# Side-chain replacements in a minibinder for a Gordonia DUF3263 protein

The target is a DUF3263 domain-containing protein from Gordonia.

Target sequence: MSASESFSAAKPSELVRFALAWAPFEDPVEEIFVTFGISSSVFYERVLEVLTAGGVQLDVGRSAALVQHCRDRLRRKVFDDGRARSVA

Starting binder sequence: SGVMTPEELREGIRELLMQIKMVIKVVEKLKRMARGGPKDLRERLERLLEELEEIDAAEGIDQKELERLDRERQKLFREVRKAIAEVPDEIAKQ

The two are predicted to dock like this:
């Protein structure tokens, strides 16, 4: 019913703040879905878009680290999916 | 919110059921991480899940009752989202 309201578009600063807070922990797949209503892959892609566009005030060192973090999370998913299909 | 078709109501219920099941898993994880995690949220979420399952099983769907349950869900989800935001900070502070 109100599922569409629960998944209103998140602000760029909210995406970045969440990514920073949870970065030291295991991939928060479920927490991302509960908070934003999207998959972790979509979440990290959106964080990368925000950081690349320069739309959030974040120092250069933290921004670069977060960019690499998001790419690492996305890369692992692609490798796991591709490796599983190739081996089978 | 206007009048929804039966198909829209069924799809909405299924999406809510999936979300609530996911949120219950999150509450369990947060309780393990922070020890003092969210109080009574799991029980309230399980009751909500049961009520939605009953509506999903019914031949006709009462849209007003579904909307009431969805408002309760929104309130519970806000409590869970607050916990999600707070737990990493609580752990870092320790």
């Amino acid at each position: 019913m109100s599922a569409s309201e629960s998944f209103s578009a998140a602000k760029p600063s909210e995406l970045v703040r969440f990514a920073l807070a949870w970065a030291p922990f295991e991939d928060p797949v479920e927490e991302i879905f509960v908070t934003f209503g999207i998959s972790s892959s979509v979440f990290y892609e959106r964080v990368l878009e925000v950081l690349t566009a320069g739309g959030v005030q974040l120092d250069v060192g933290r921004s670069a680290a977060l960019v690499q973090h998001c790419r690492d999370r996305l890369r692992r998913k692609v490798f796991d999916d591709g490796r599983a299909r190739s081996v089978a | 919110s206007g009048v929804m078709t039966p198909e829209e109501l069924r799809e909405g219920i299924r999406e809510l059921l999936m979300q609530i099941k996911m949120v219950i898993k999150v509450v369990e994880k947060l309780k393990r991480m922070a020890r003092g995690g969210p109080k009574d949220l799991r029980e309230r979420l399980e009751r909500l899940l049961e009520e939605l399952e009953e509506i999903d099983a019914a031949e006709g769907i009462d849209q007003k009752e579904l909307e009431r349950l969805d408002r309760e869900r929104q309130k519970l989800f806000r409590e869970v989202r607050k916990a999600i935001a707070e737990v990493p900070d609580e752990i870092a502070k320790q």

Every structure and every effect on binding here is a computed prediction, not a measurement.

## P88E

Q: Following P88E, how does the candidate compare with the starting design, our first reference?

A: It is predicted to bind far worse. In helix 3, binder P88 rests against target A21, W22 and F25, whereas the glutamate version cannot be placed reliably. A charge probably suits this nonpolar patch poorly.

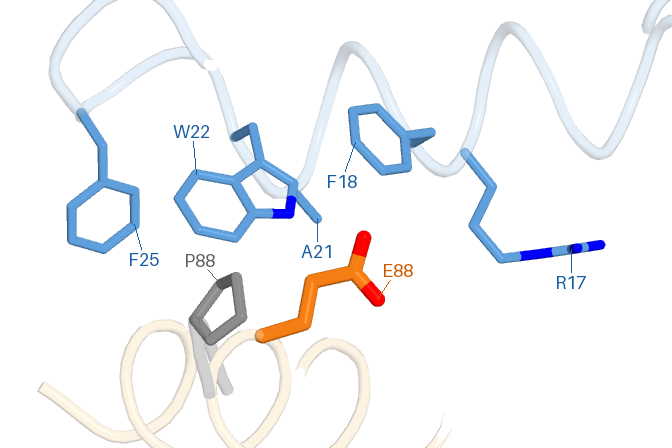
P88E on the earlier pose, with the old side chain gray, the new one orange, and target R17, F18, A21, W22 and F25 blue. These views use one predicted model apiece and draw its polar contacts as dashes; the text counts only contacts that most of the models share.

## L30K

Q: Does L30K make this a weaker binder?

A: Yes, a far weaker one in the prediction. Binder L30, in helix 1, meets target W22, and no dependable binding position emerges with lysine. The tryptophan seems to need a hydrophobic partner here.

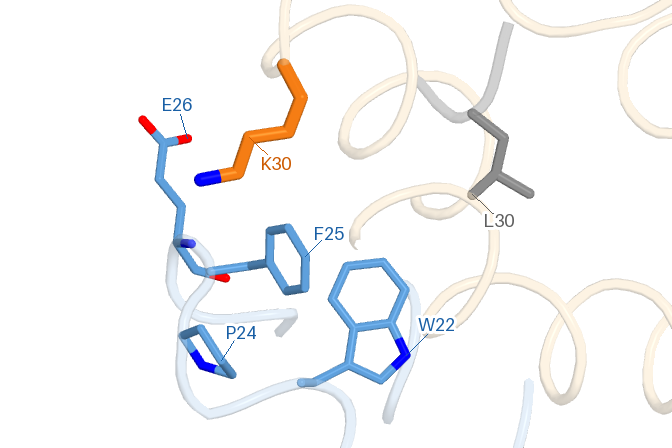
L30K on the earlier pose, with target W22, P24, F25 and E26.

## R73K

Q: In which direction does R73K shift affinity?

A: Neither; predicted affinity is about unchanged. This helix 3 replacement keeps the positive charge, and neither side chain holds a lasting target contact.

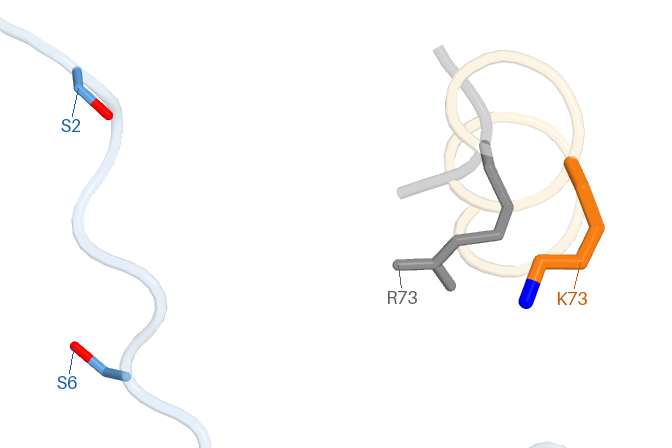
R73K with target S2 and S6.

## I84V

Q: Following I84V, how does binding compare with the reference?

A: It is modelled as far worse. Binder I84, in helix 3, nestles among target F18, W22, E31 and V34, and its backbone hydrogen-bonds to W22. Valine, one carbon smaller, loses that bond and the V34 contact, although binder V80 now reaches V34. The site appears to need isoleucine's extra bulk.

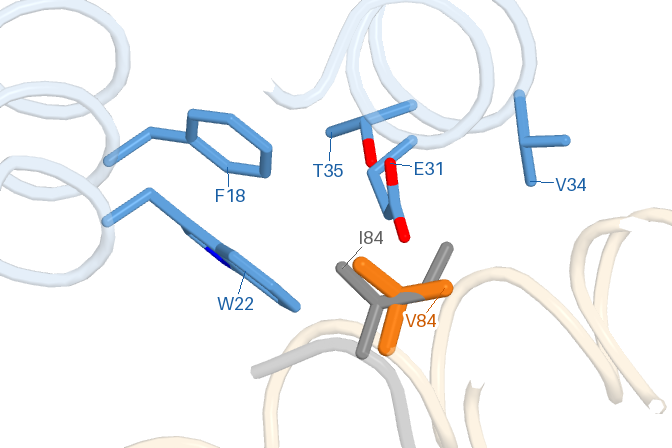
I84V with target F18, W22, E31, V34 and T35.

## I91M

Q: Would I91M weaken the binder?

A: No, it is predicted to be roughly equivalent. Both hydrophobic side chains reach target F25 from helix 3. Binder M33 loses its own contact with that ring at no evident cost.

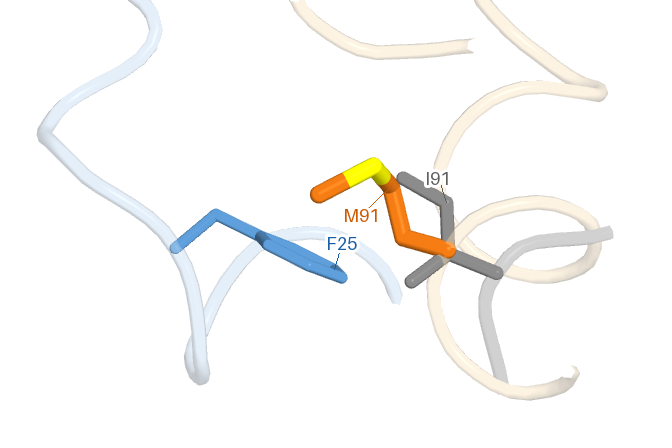
I91M with target F25.

## L9V

Q: Which way does L9V move affinity?

A: Neither way appreciably, as computed. This helix 1 position has no consistent contact with the target before or after shortening.

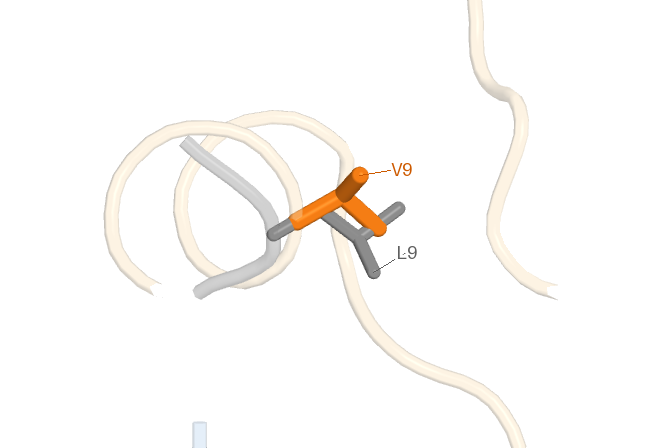
L9V, with the old binder laid onto the new pose and no target residue nearby.

## R73D

Q: After R73D, how does the candidate compare with the reference?

A: It is expected to bind comparably. Binder position 73 still has no stable target partner, which may be why reversing its charge is tolerated. Binder F77 gains a contact with target V34 without clear benefit.

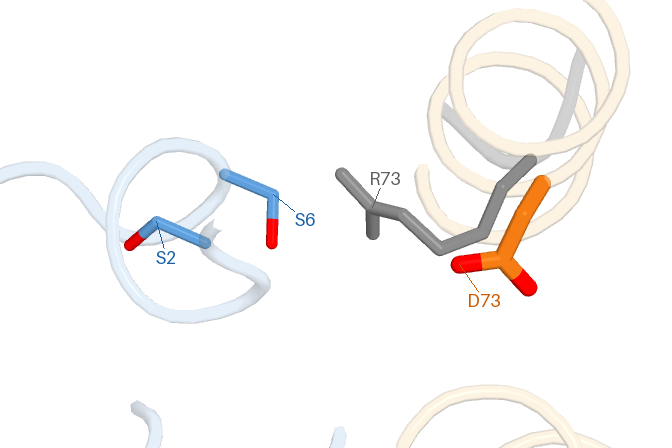
R73D with target S2 and S6.

## E67K, Q74K and P88M

Q: Do E67K, Q74K and P88M together make a weaker binder?

A: Yes, predicted binding is weaker. In helix 3, the lysines give up E67's contact with target M1 and Q74's faint brush with target S2. Binder M88 keeps target A21 and W22 but trades F25 for R17 and F18. Binder D89 gains a salt bridge to target R17, while binder I84 loses its packing against target F18 and W22. That disturbance may matter, but no single replacement can be blamed.

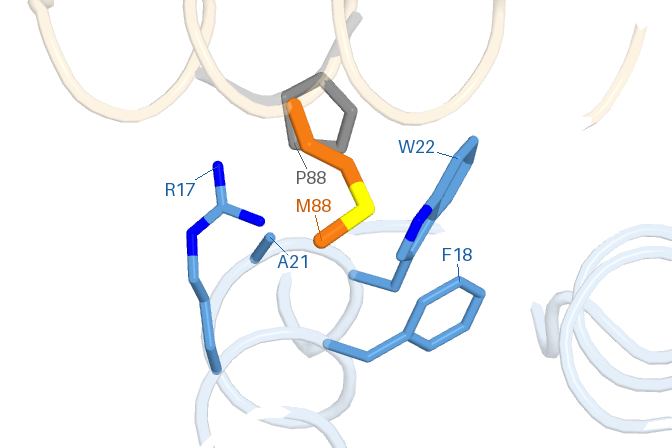
P88M, with the old binder laid onto the new pose, beside target R17, F18, A21 and W22.

## L66Y, R81L and I91V

Q: In which direction do L66Y, R81L and I91V shift affinity?

A: Downward, according to the prediction. All lie in helix 3. Binder Y66 loses leucine's contact with target M1, while binder V91 still meets target F25. Binder L81 lies against target V34 and T35 but cannot make arginine's hydrogen bond to the V34 backbone. Either loss could contribute. The starting design remains the reference.

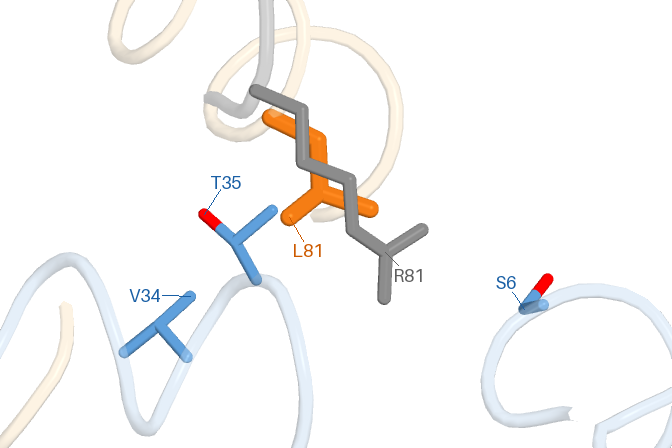
R81L with target S6, V34 and T35.

## V23A

Q: Following V23A, how does binding compare with the reference?

A: It is predicted to be better. In helix 1, binder V23 presses on target V34, which alanine only grazes. Binder M18 now reaches target F33, and binder F77 reaches V34, so the smaller side chain may let other residues settle in. This candidate becomes the reference.

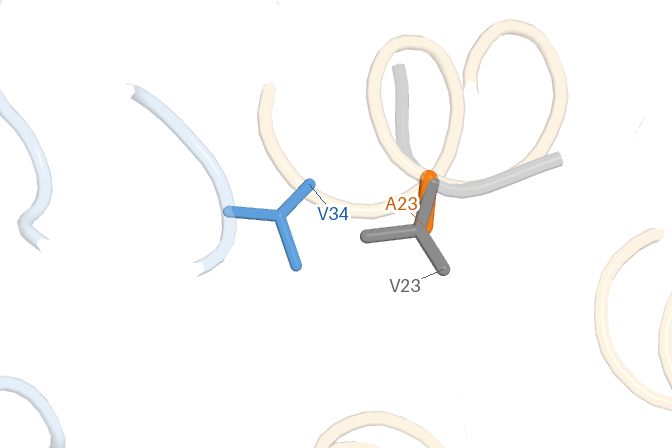
V23A with target V34.

## V26A, E28R and I84Q

Q: Is the binder weaker with V26A, E28R and I84Q?

A: Yes, far weaker as modelled, with no trustworthy placement on the target. In the reference, binder V26 in helix 1 touches target E30 and E31, while binder E28 has no regular partner. Polar glutamine in I84's largely hydrophobic site is a plausible cause, though this candidate cannot separate the replacements.

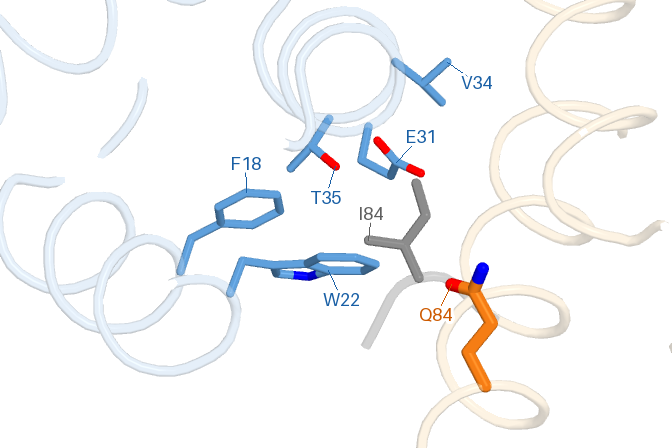
I84Q on the earlier pose, with target F18, W22, E31, V34 and T35.

## V26A

Q: Which way does V26A alone move affinity?

A: Upward; computed affinity rises. Alanine keeps the contacts with target E30 and E31, and binder R32 gains a salt bridge to target E26. Less bulk may help helix 1 sit more snugly. This also points to I84Q or E28R as the previous candidate's likelier problem. V26A joins V23A in the reference.

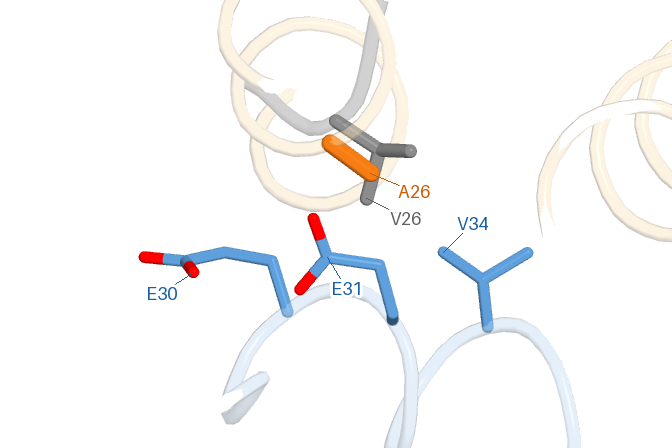
V26A with target E30, E31 and V34.

## E72R

Q: With E72R, how does the candidate compare with the reference?

A: It is predicted to bind comparably. This helix 3 position does not steadily engage the target with either charge. A contact between binder F77 and target F7 disappears with little effect.

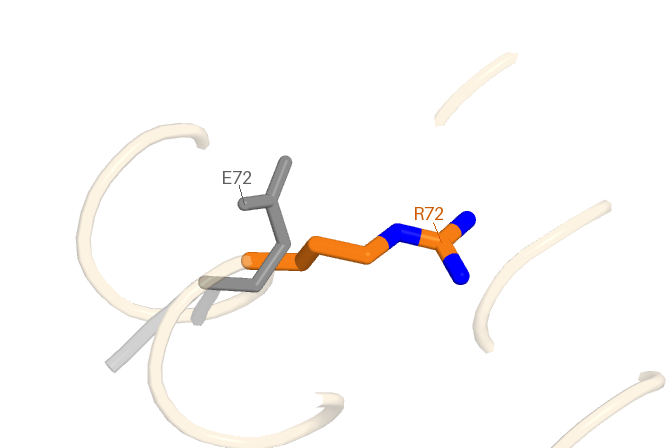
E72R, with no target residue close enough to draw.

## L17M

Q: Does L17M weaken binding?

A: No, modelled binding is about equivalent, and the reference stands. Neither side chain keeps hold of the target from this helix 1 position. Binder R81 loses a contact with target F7, again suggesting that F7 contributes little.

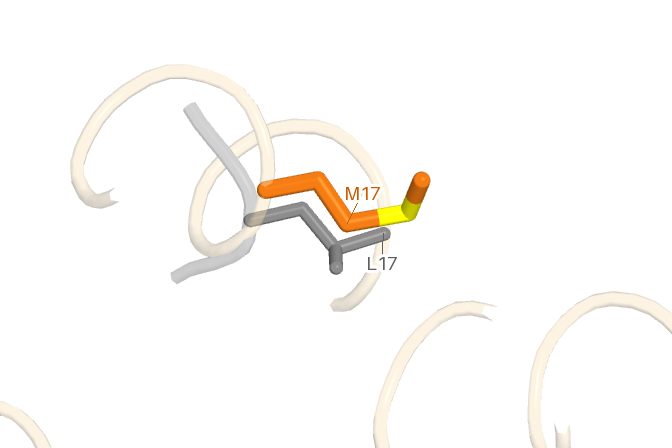
L17M, with no target residue in range.

## G37L, A58V and E72R

Q: In which direction do G37L, A58V and E72R shift affinity?

A: Upward; predicted affinity rises. Binder positions 37 and 58 lie in loops and 72 in helix 3. None has a lasting target contact before or after, so contacts do not explain the gain. E72R alone made little difference, and neither loop replacement is tested separately. All three are carried forward.

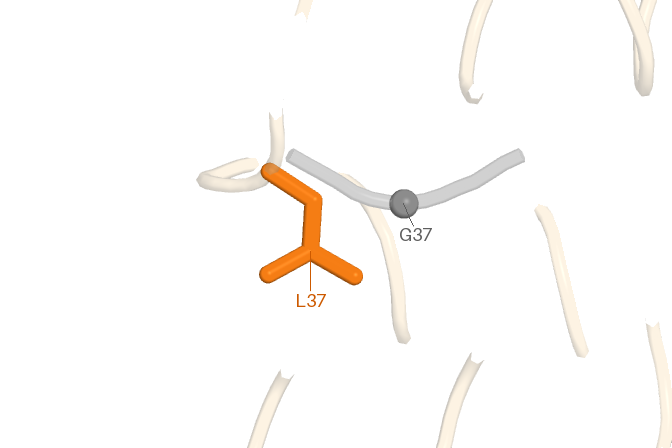
G37L, with the old binder laid onto the new pose and no target residue nearby.

## I84M

Q: Following I84M, how does binding compare with the reference?

A: It is expected to be far worse, so the reference stays. Binder M84 still touches target W22, E31 and V34, but loses F18 and the backbone hydrogen bond to W22. Methionine is also hydrophobic, so isoleucine's branched shape probably matters along with its size.

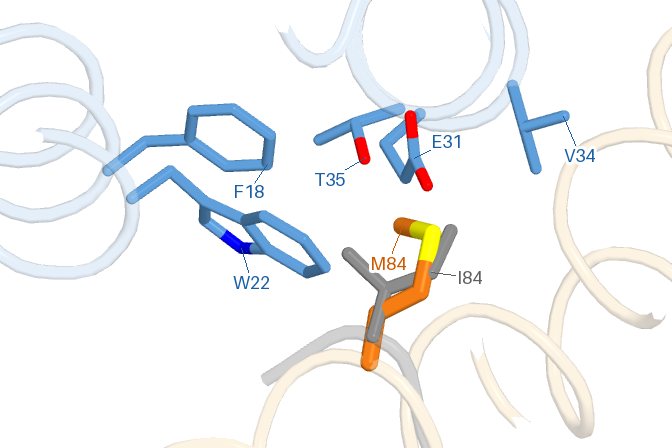
I84M with target F18, W22, E31, V34 and T35.

## The resulting design

The best design carries V23A, V26A, G37L, A58V and E72R. It is predicted to bind far better than the start, with a confidently modelled interface.

Final sequence: SGVMTPEELREGIRELLMQIKMAIKAVEKLKRMARGLPKDLRERLERLLEELEEIDAVEGIDQKELERLDRRRQKLFREVRKAIAEVPDEIAKQ

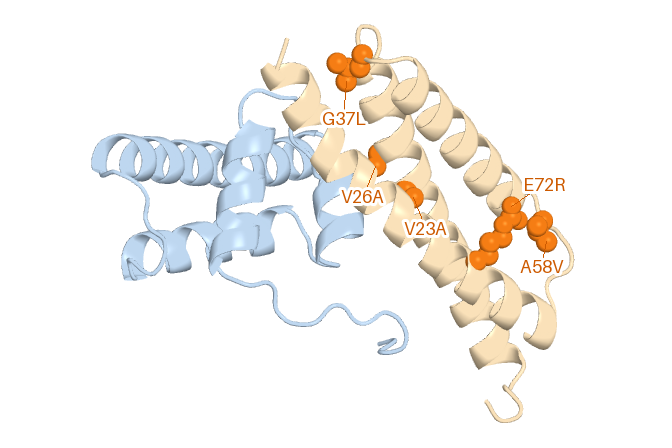
The whole final complex, with the target pale blue, the binder pale orange and the side chains that differ from the start as orange spheres.

## What this target wants from a binder

The predictions favor nonpolar cover for target F18, A21, W22 and F25, supplied by binder L30, M33, I84, P88 and I91. Position 84 looks especially demanding: isoleucine is strongly preferred to valine or methionine. Position 91 accepts methionine as well as isoleucine.

Facing target E30, E31 and V34, the predictions favor alanine over valine at binder positions 23 and 26. Around them, binder M18, Q19 and M22 cover target F33, while binder F77 and V80 meet target V34.

Positive side chains complete the modelled interface. Binder K29 pairs with target E30 and E31, binder R32 pairs with target E26, and binder R81 hydrogen-bonds to the backbone of target V34, though none is tested alone.

Above all, the predictions argue against reshaping binder I84 or placing charges against the target's aromatic patch, as L30K and P88E do.